Client: The target is SsrA-binding protein from Pseudomonadota: MSIIDNRKAFHDYFIEETYEAGLVLEGWEVKAIRAGRANIKEAYVILRGEELFILGMHISALQSASTHVETDPVRTRKLLMHAKEIAKLIGKVERAGFTLVPLDLHYAKGRIKATIGLAKGKKQYDKRESEKERDWERDKARLMRVKT

The starting design is a 93-residue minibinder: SLEASLRRNRRAVRRAKHLGRRGRRRARRRFRRNIKRYDKLIDRLEKKVKKLFKQRKKQSKKQKKQNKKQQQKLKHQIQQASNLASAMRNFLR

Co-folded model of the target and the binder:
């Protein structure tokens, strides 16, 4: 049963394969997702250290959540997937041009799960930026100066 | 530039697959260093994306459009660095 779909992803990307993943969620997040308070339109997925993470997923806490509970709406959340599938994904993303995109949140066996797409397609790189980016580019360049 | 660094290191990963024992040892040390640097870069980029997302609520239509373009660029860079670091980790296995 679907909770939320990322329809924009199907317009922006060619989806080559899909994978189902669990999510490591806090109690307030589960309640908020069940109440329809999740937004994955600007979310993205990354691989780090043989683990998967969903970033930029926005979950708004319910008013019933205590004001004393720390509720970061855009905290980074770990995705759960079988090790065999993660190893397969690592091999596929070694090729340039592939990205991982969240396609939906849904219920499976009473639990909240996500569908992750192995995607290829339009990505927007715009060489024109505001002055704010100038400072940021300098920091990235300094970090990437490597003695090789 | 970051793109140049990514290109150089992607080539290095491809070349490392054909190296002898001593060359592979040097490549492994290089990759361990670059994985750390890419992890730090990814952390900084993620913070910037979060900051841009929060700022968007207060911005004009024109500013929101520019903000979204900058976010897309940063997300692309995060994924490129993450994919390359994963390829380096795969080589180290």
């Amino acid at each position: 049963m679907s909770i939320i779909d990322n329809r924009k992803a199907f317009h922006d990307y060619f989806i080559e394969e899909t994978y189902e993943a669990g999510l490591v969620l806090e109690g307030w997040e589960v309640k908020a997702i069940r109440a329809g308070r999740a937004n994955i339109k600007e979310a993205y997925v990354i691989l780090r250290g043989e683990e998967l993470f969903i970033l930029g997923m926005h979950i708004s806490a319910l008013q019933s959540a205590s004001t004393h509970v720390e509720t970061d709406p855009v905290r980074t959340r770990k995705l759960l997937m079988h090790a065999k599938e993660i190893a397969k994904l690592i091999g596929k993303v070694e090729r340039a041009g592939f990205t991982l995109v969240p396609l939906d949140l849904h219920y499976a066996k009473g639990r909240i799960k996500a569908t992750i797409g192995l995607a290829k397609g339009k990505k927007q790189y715009d060489k024109r930026e505001s002055e704010k980016e100038r400072d940021w580019e300098r920091d990235k360049a300094r970090l990437m100066r490597v003695k090789t | 530039s970051l793109e140049a660094s990514l290109r150089r290191n992607r080539r290095a990963v491809r070349r490392a697959k054909h190296l002898g024992r001593r060359g592979r040892r040097r490549a492994r040390r290089r990759f361990r260093r670059n994985i750390k640097r890419y992890d730090k870069l990814i952390d900084r980029l993620e913070k910037k994306v979060k900051k841009l997302f929060k700022q968007r609520k207060k911005q004009s239509k024109k500013q929101k459009k520019q903000n979204k373009k900058q976010q897309q660029k940063l997300k692309h860079q995060i994924q490129q660095a993450s994919n390359l670091a994963s390829a380096m980790r795969n080589f180290l296995r």

Where does it sit?

Consultant: Its second and third helices lie across the target's strands around Tyr44, Arg48 and Leu55, reaching nearby loops and a helix bearing Ile90 and Glu94. Every structure and binding effect here is computed, not measured.

Client: The first step is R37E with Y38R, at binder positions with no lasting target contact. Does this variant improve binding?

Consultant: No, a regression is predicted. Neither new residue engages the target, and although the binder shifts, the contacts don't explain the loss.

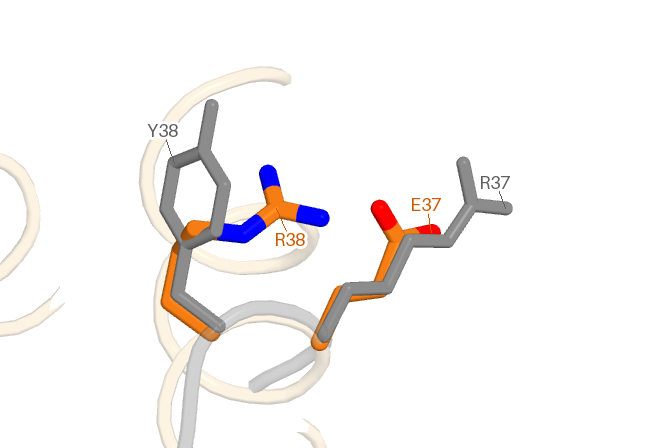
R37E and Y38R, with old side chains gray and new ones orange; target residues, blue elsewhere, are too distant to appear. Throughout, dashed lines are the polar contacts of just the one model drawn; some don't hold up in repeat predictions, and the text doesn't count them.

Client: Binder Gln72 and Lys73 also stand clear of the target. Do Q72N and K73V strengthen binding?

Consultant: No, predicted binding stays about the same. Both replacements stay clear too, and a new salt bridge from binder Lys75 to target Glu42 brings no evident benefit.

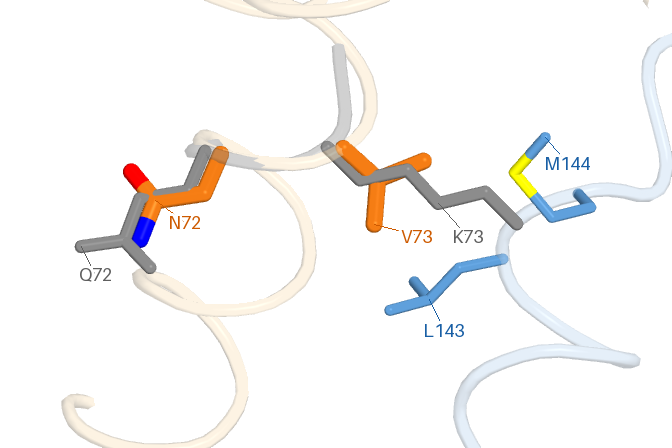
Q72N and K73V, with target Leu143 and Met144.

Client: Binder Lys17 grazes target Glu94, and Phe53 rests against target His58 and Val74. How do K17R and F53V alter recognition?

Consultant: Predicted recognition worsens, so the starting design remains the running best. Arg17 pairs with Glu94, but Val53 reaches nothing. Losing the ring's packing probably outweighs the added salt bridge.

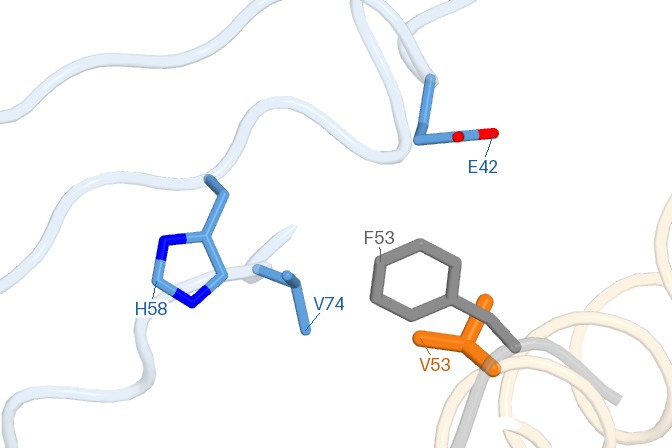
F53V, with target Glu42, His58 and Val74.

Client: Binder Ser86 brushes target Leu47 and Ile90, while Arg89 lies against target Gly49. Is S86A with R89Y an improvement?

Consultant: Yes, a predicted improvement, and both edits carry forward. The binder shifts, Ala86 nestles against Leu47 and Ile90, and Tyr89 covers target Gly49 and Glu50. A methyl plausibly suits those hydrophobic neighbours, and a flat ring the loop.

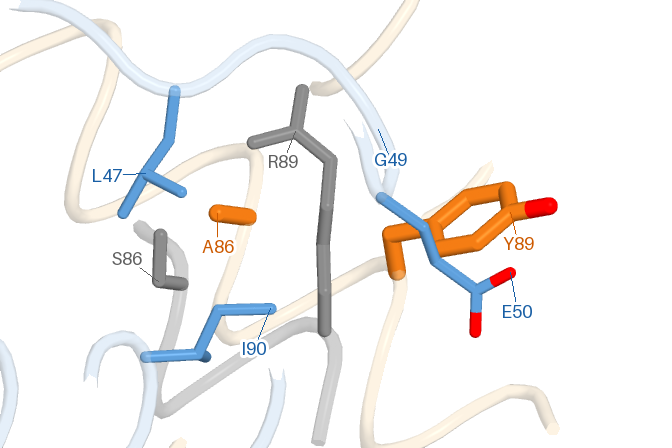
S86A and R89Y, with target Leu47, Gly49, Glu50 and Ile90.

Client: Binder Gln79 touches target Tyr44 and hydrogen-bonds to Thr99 and the Val45 backbone; binder Ser82 bonds to the target's Leu47 backbone. Do Q79L and S82W strengthen binding?

Consultant: No, predicted binding gets far weaker. Leu79 keeps only Tyr44, and Trp82 meets target Ile46, Leu47, Val93 and Leu100 as the binder moves. Hydrophobic bulk apparently cannot replace the hydrogen bonds to this strand.

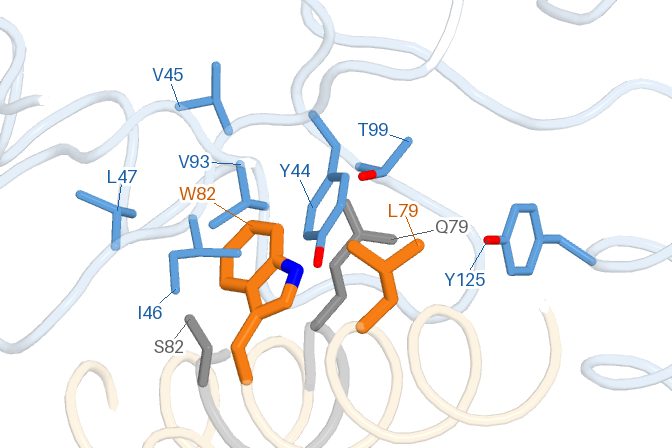
Q79L and S82W, with target Tyr44, Val45, Leu47 and Thr99.

Client: Binder Leu45 has no regular partner, and Asn90 touches target Ile90. How do L45F and N90L alter recognition?

Consultant: Modelled recognition improves, and both join the running best. Leu90 spans target Glu50, Ala87 and Ile90, while Phe45 finds no partner in this pose. Better coverage of the hydrophobic patch is the likely reason, though neither edit is isolated.

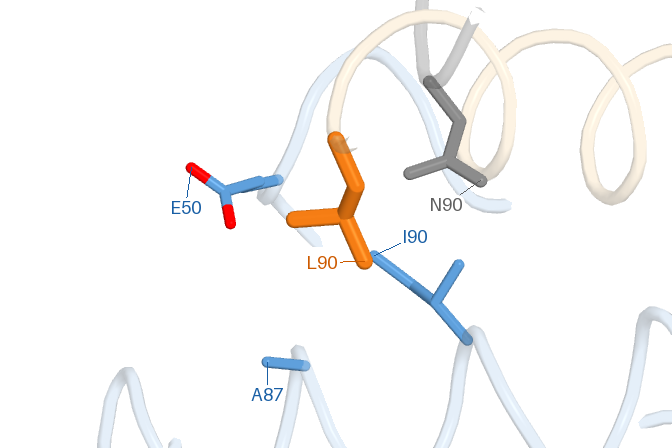
N90L, with target Glu50, Ala87 and Ile90.

Client: In the binder, Arg14 pairs with target Glu94, Lys69 is free, and Ala86 meets target Leu47 and Ile90. Do R14Y, K69S and A86Y improve binding?

Consultant: No, a large regression is predicted. Tyr14 moves to the target helix around Trp136, Ser69 stays free, and Tyr86 adds target Glu50. Binder Tyr89 and Leu90 lose contacts, suggesting that the ring at 86 displaces its neighbours.

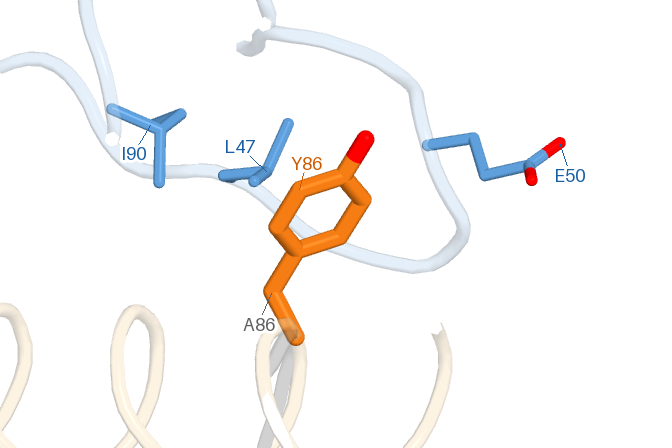
A86Y, with target Leu47, Glu50 and Ile90.

Client: Binder Lys40 is free, Glu46 pairs with target Arg48 and touches Leu55, and binder Phe53 now meets target Glu42. Do K40R, E46I and F53R strengthen binding?

Consultant: Yes, predicted binding strengthens, and all three carry forward. In a shifted pose, Arg40 stays free and Ile46 keeps Leu55 without the salt bridge. Arg53 pairs with Glu42 and hydrogen-bonds to the target's Gly56 backbone. Both 46 and 53 seem better matched to their partners, but the credit cannot be divided.

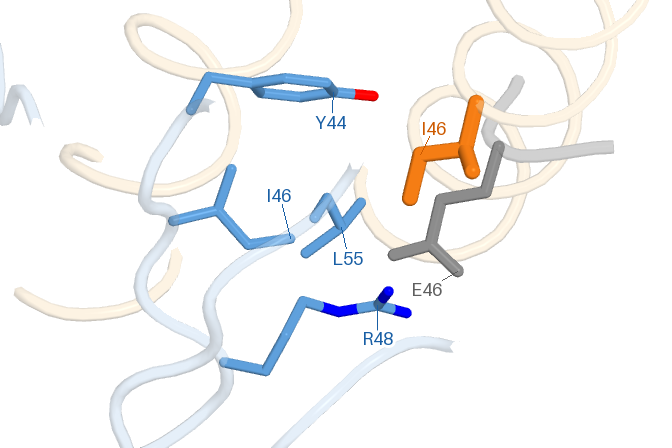
E46I, with target Tyr44, Ile46, Arg48 and Leu55.

Client: Binder Lys73 now pairs with target Glu133, and Lys75 touches target Tyr44 and bonds to the Glu42 backbone. With Ala86 on its hydrophobic patch, how do K73Q, K75Y and A86S alter recognition?

Consultant: Predicted recognition worsens. Gln73 bonds to target Trp136, Tyr75 meets target Tyr44 and Leu55, and Ser86 bonds to the target's Gly49 backbone. The lysines' lost polar contacts are the likely cost.

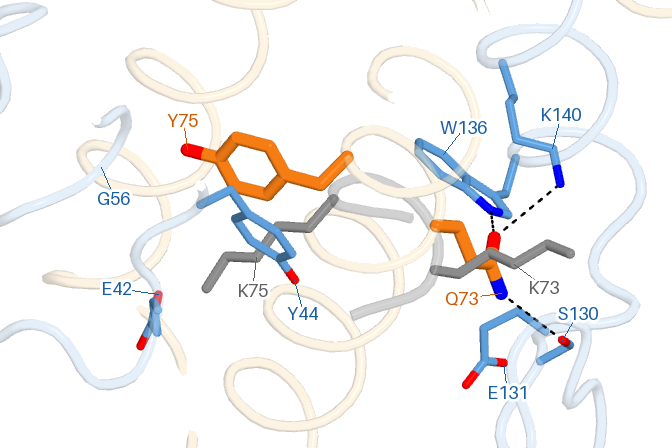
K73Q and K75Y, with target Glu42, Tyr44 and Trp136.

Client: Binder Leu41 leans on target Leu143, and Ala86 on target Leu47 and Ile90. Is L41F with A86Y an improvement?

Consultant: No, the prediction is a large regression. Phe41 loses Leu143, and Tyr86 reaches target Glu50 while binder Tyr89 and Leu90 lose contacts with that loop. Tyrosine at 86 again accompanies a steep drop, which points to crowding.

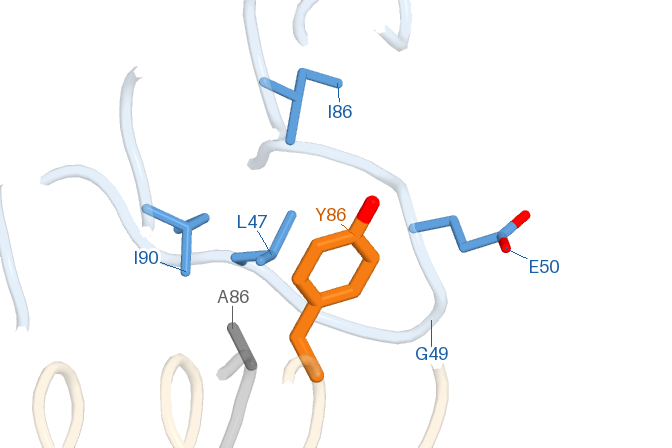
A86Y, with target Leu47, Gly49, Glu50 and Ile90.

Client: Binder Phe45 now lies against target Trp136 and Lys140, binder Ser60 is free, and Tyr89 covers target Gly49 and Glu50. Do F45A, S60G and Y89F strengthen binding?

Consultant: No, computed binding gets weaker. Ala45 and Gly60 touch nothing, and Phe89 keeps only Gly49. The missing ring at 45 or hydroxyl at 89 could be responsible, as could a floppier loop.

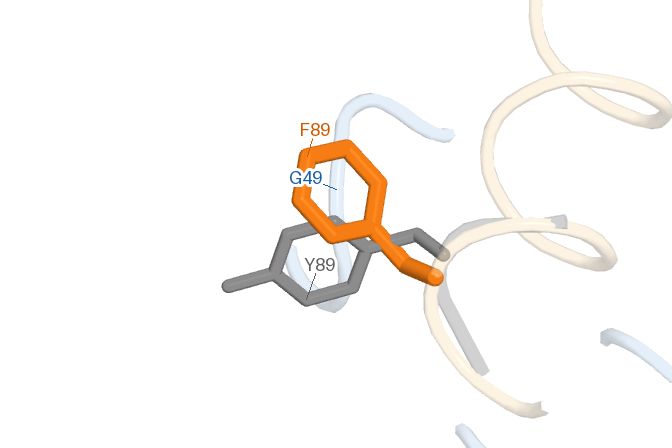
Y89F, with target Gly49.

Client: How do R28K and A86S alter recognition? Binder Arg28 is off the interface, and Ala86 still meets target Leu47 and Ile90.

Consultant: Predicted recognition is unchanged, so neither is kept. Ser86 retains both neighbours and bonds to the target's Gly49 backbone. Either small residue seems to fit, hinting that R89Y mattered more than S86A earlier.

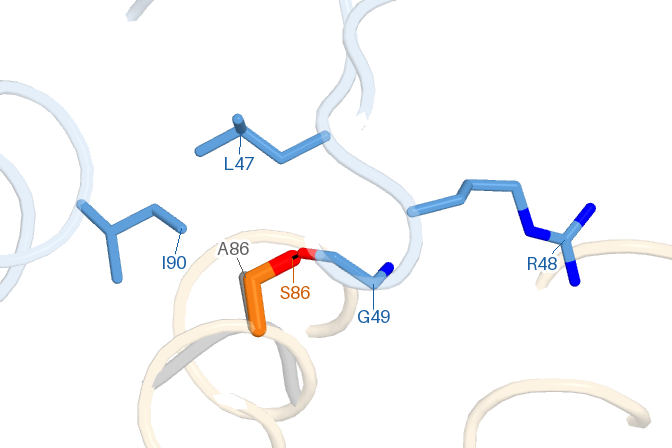
A86S, with target Leu47, Arg48, Gly49 and Ile90.

Client: Binder Tyr38 now touches target Met144, while binder Gln66 and Gln77 hydrogen-bond to target Lys132 and Trp136 respectively. Do Y38F, Q66D and Q77S improve binding?

Consultant: No, predicted binding is neither better nor worse. Phe38 and Asp66 disengage, and Ser77 only skims target Lys140, so the original contacts probably contribute little.

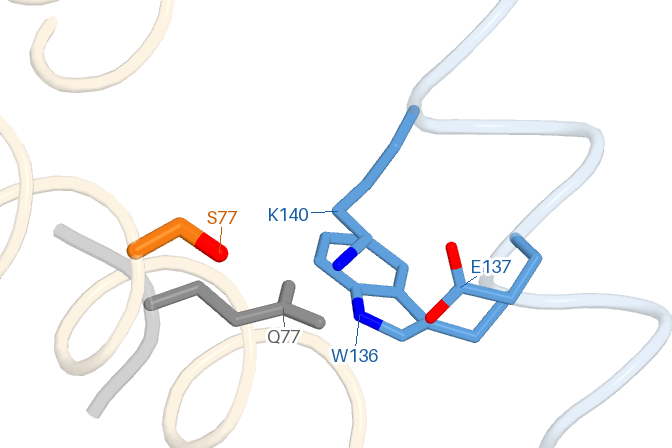
Q77S, with target Trp136, Glu137 and Lys140.

Client: Binder Arg37 grazes target Val146, and Ala86 sits by target Leu47 and Ile90. Do R37L and A86M strengthen binding?

Consultant: No, binding is expected to weaken. The binder shifts, and Leu37 gains contacts along the target's Trp136 helix. Met86 leaves Leu47 for the adjoining loop, where binder Tyr89 loses target Gly49. Bulk at 86 is again the suspect.

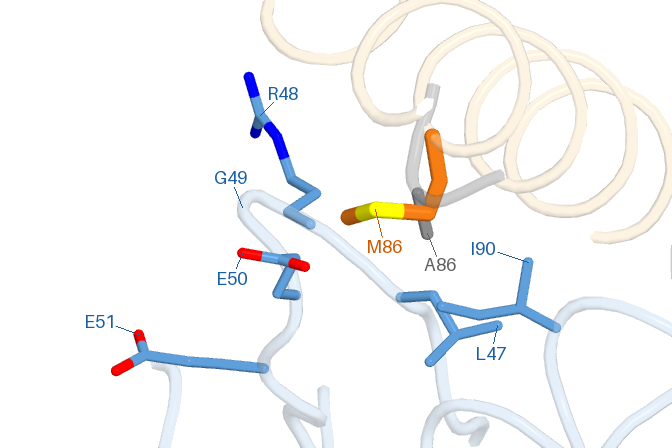
A86M, with target Leu47, Arg48, Gly49, Glu50 and Ile90.

Client: Binder Arg14 forms a salt bridge with target Glu94, and Val49 just reaches target Tyr44. How do R14M and V49F alter recognition?

Consultant: Modelled recognition worsens. Met14 loses Glu94; Phe49 presses against Tyr44, but binder Lys75 loses its bond to the target's Glu42 backbone. Either polar loss might outweigh the aromatic contact.

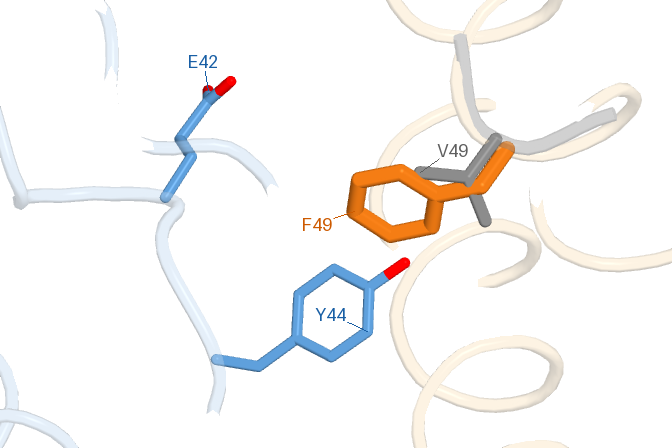
V49F, with target Glu42 and Tyr44.

Client: Binder Ser1 brushes target Glu137, and Phe45 rests on target Trp136 and Lys140. Is S1R with F45D an improvement?

Consultant: No, a predicted regression. Neither replacement holds a contact. As with alanine at 45, losing the ring's packing is a plausible cause.

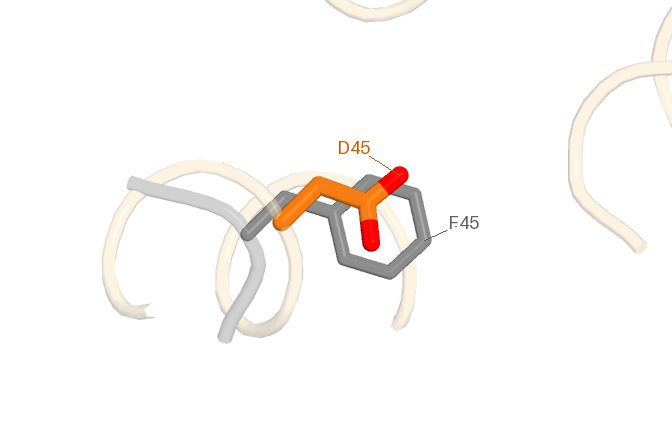
F45D, with no target residue near enough to draw.

Client: Binder Glu3 skims target Glu137, Gln71 skims target Glu42, and Ala86 occupies its usual patch. Do E3Q, Q71D and A86S strengthen binding?

Consultant: No, computed binding stays about the same. Gln3 is free, Asp71 nears the like-charged Glu42, and binder Arg53 swaps its salt bridge there for a backbone bond. Ser86 again bonds to the target's Gly49 backbone, perhaps offsetting any cost.

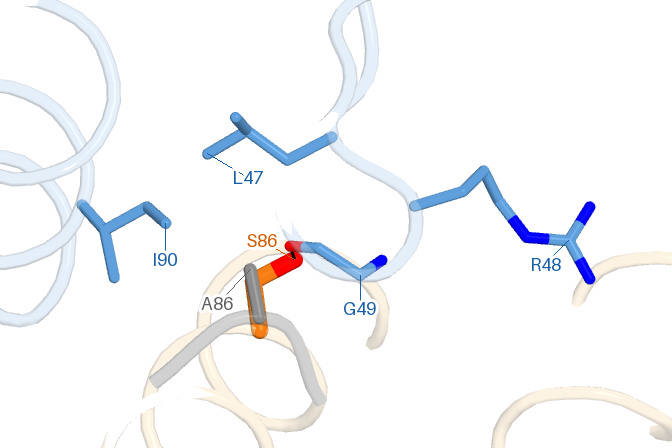
A86S, with target Leu47, Arg48, Gly49 and Ile90.

Client: Binder Ala4, Asn9 and Asn34 have no stable target partners. How do A4R, N9L and N34E alter recognition?

Consultant: Predicted recognition is unchanged, probably because the replacements also lie outside the interface.

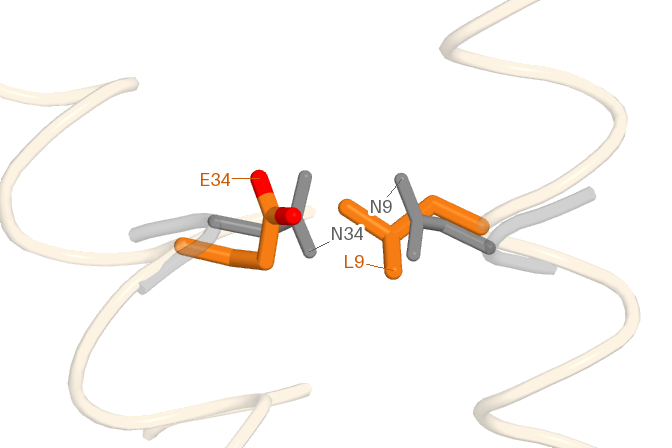
N9L and N34E, with no target residue near enough to draw.

Client: Which design is best overall?

Consultant: The one carrying K40R, L45F, E46I, F53R, S86A, R89Y and N90L. It is predicted to bind far better than the start, with a confidently modelled interface: SLEASLRRNRRAVRRAKHLGRRGRRRARRRFRRNIKRYDRLIDRFIKKVKKLRKQRKKQSKKQKKQNKKQQQKLKHQIQQASNLAAAMYLFLR

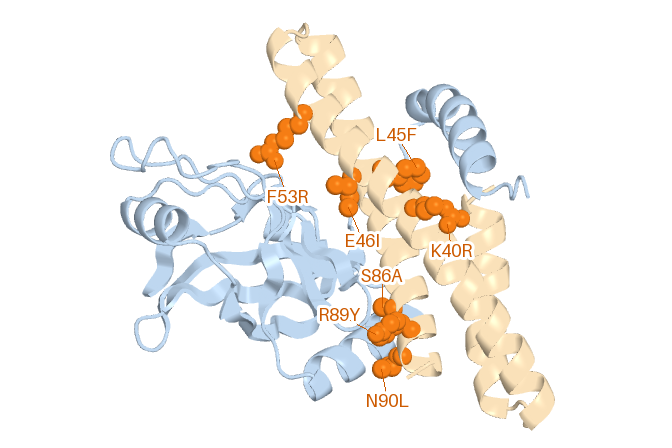
The final complex, with the target pale blue, the binder pale orange and side chains that differ from the start as orange spheres.

Client: What does this target want from a binder?

Consultant: The predictions favor a small residue, alanine or serine, at binder position 86 against target Leu47 and Ile90. Beside it, they favor tyrosine at 89 over the target's Gly49 loop and leucine at 90 by target Ala87 and Ile90. Binder Gln79 and Ser82 appear best left polar, facing the strand backbone.

Around target Glu42, they favor binder Arg53, Arg56 and Lys75, while binder Arg14 and Lys73 pair with target Glu94 and Glu133. Binder Asp39 and Asp43 answer target Arg48, though no edit tests them. Hydrophobic side chains suit binder 46, on target Leu55, and 45, where a ring meets target Trp136 and Lys140.

Because the edits come in groups, these assignments are inferences. The predictions argue most strongly against bulk at 86 and against trading the hydrogen bonds of 79 and 82 for hydrophobic contact, and also against removing the ring at 45.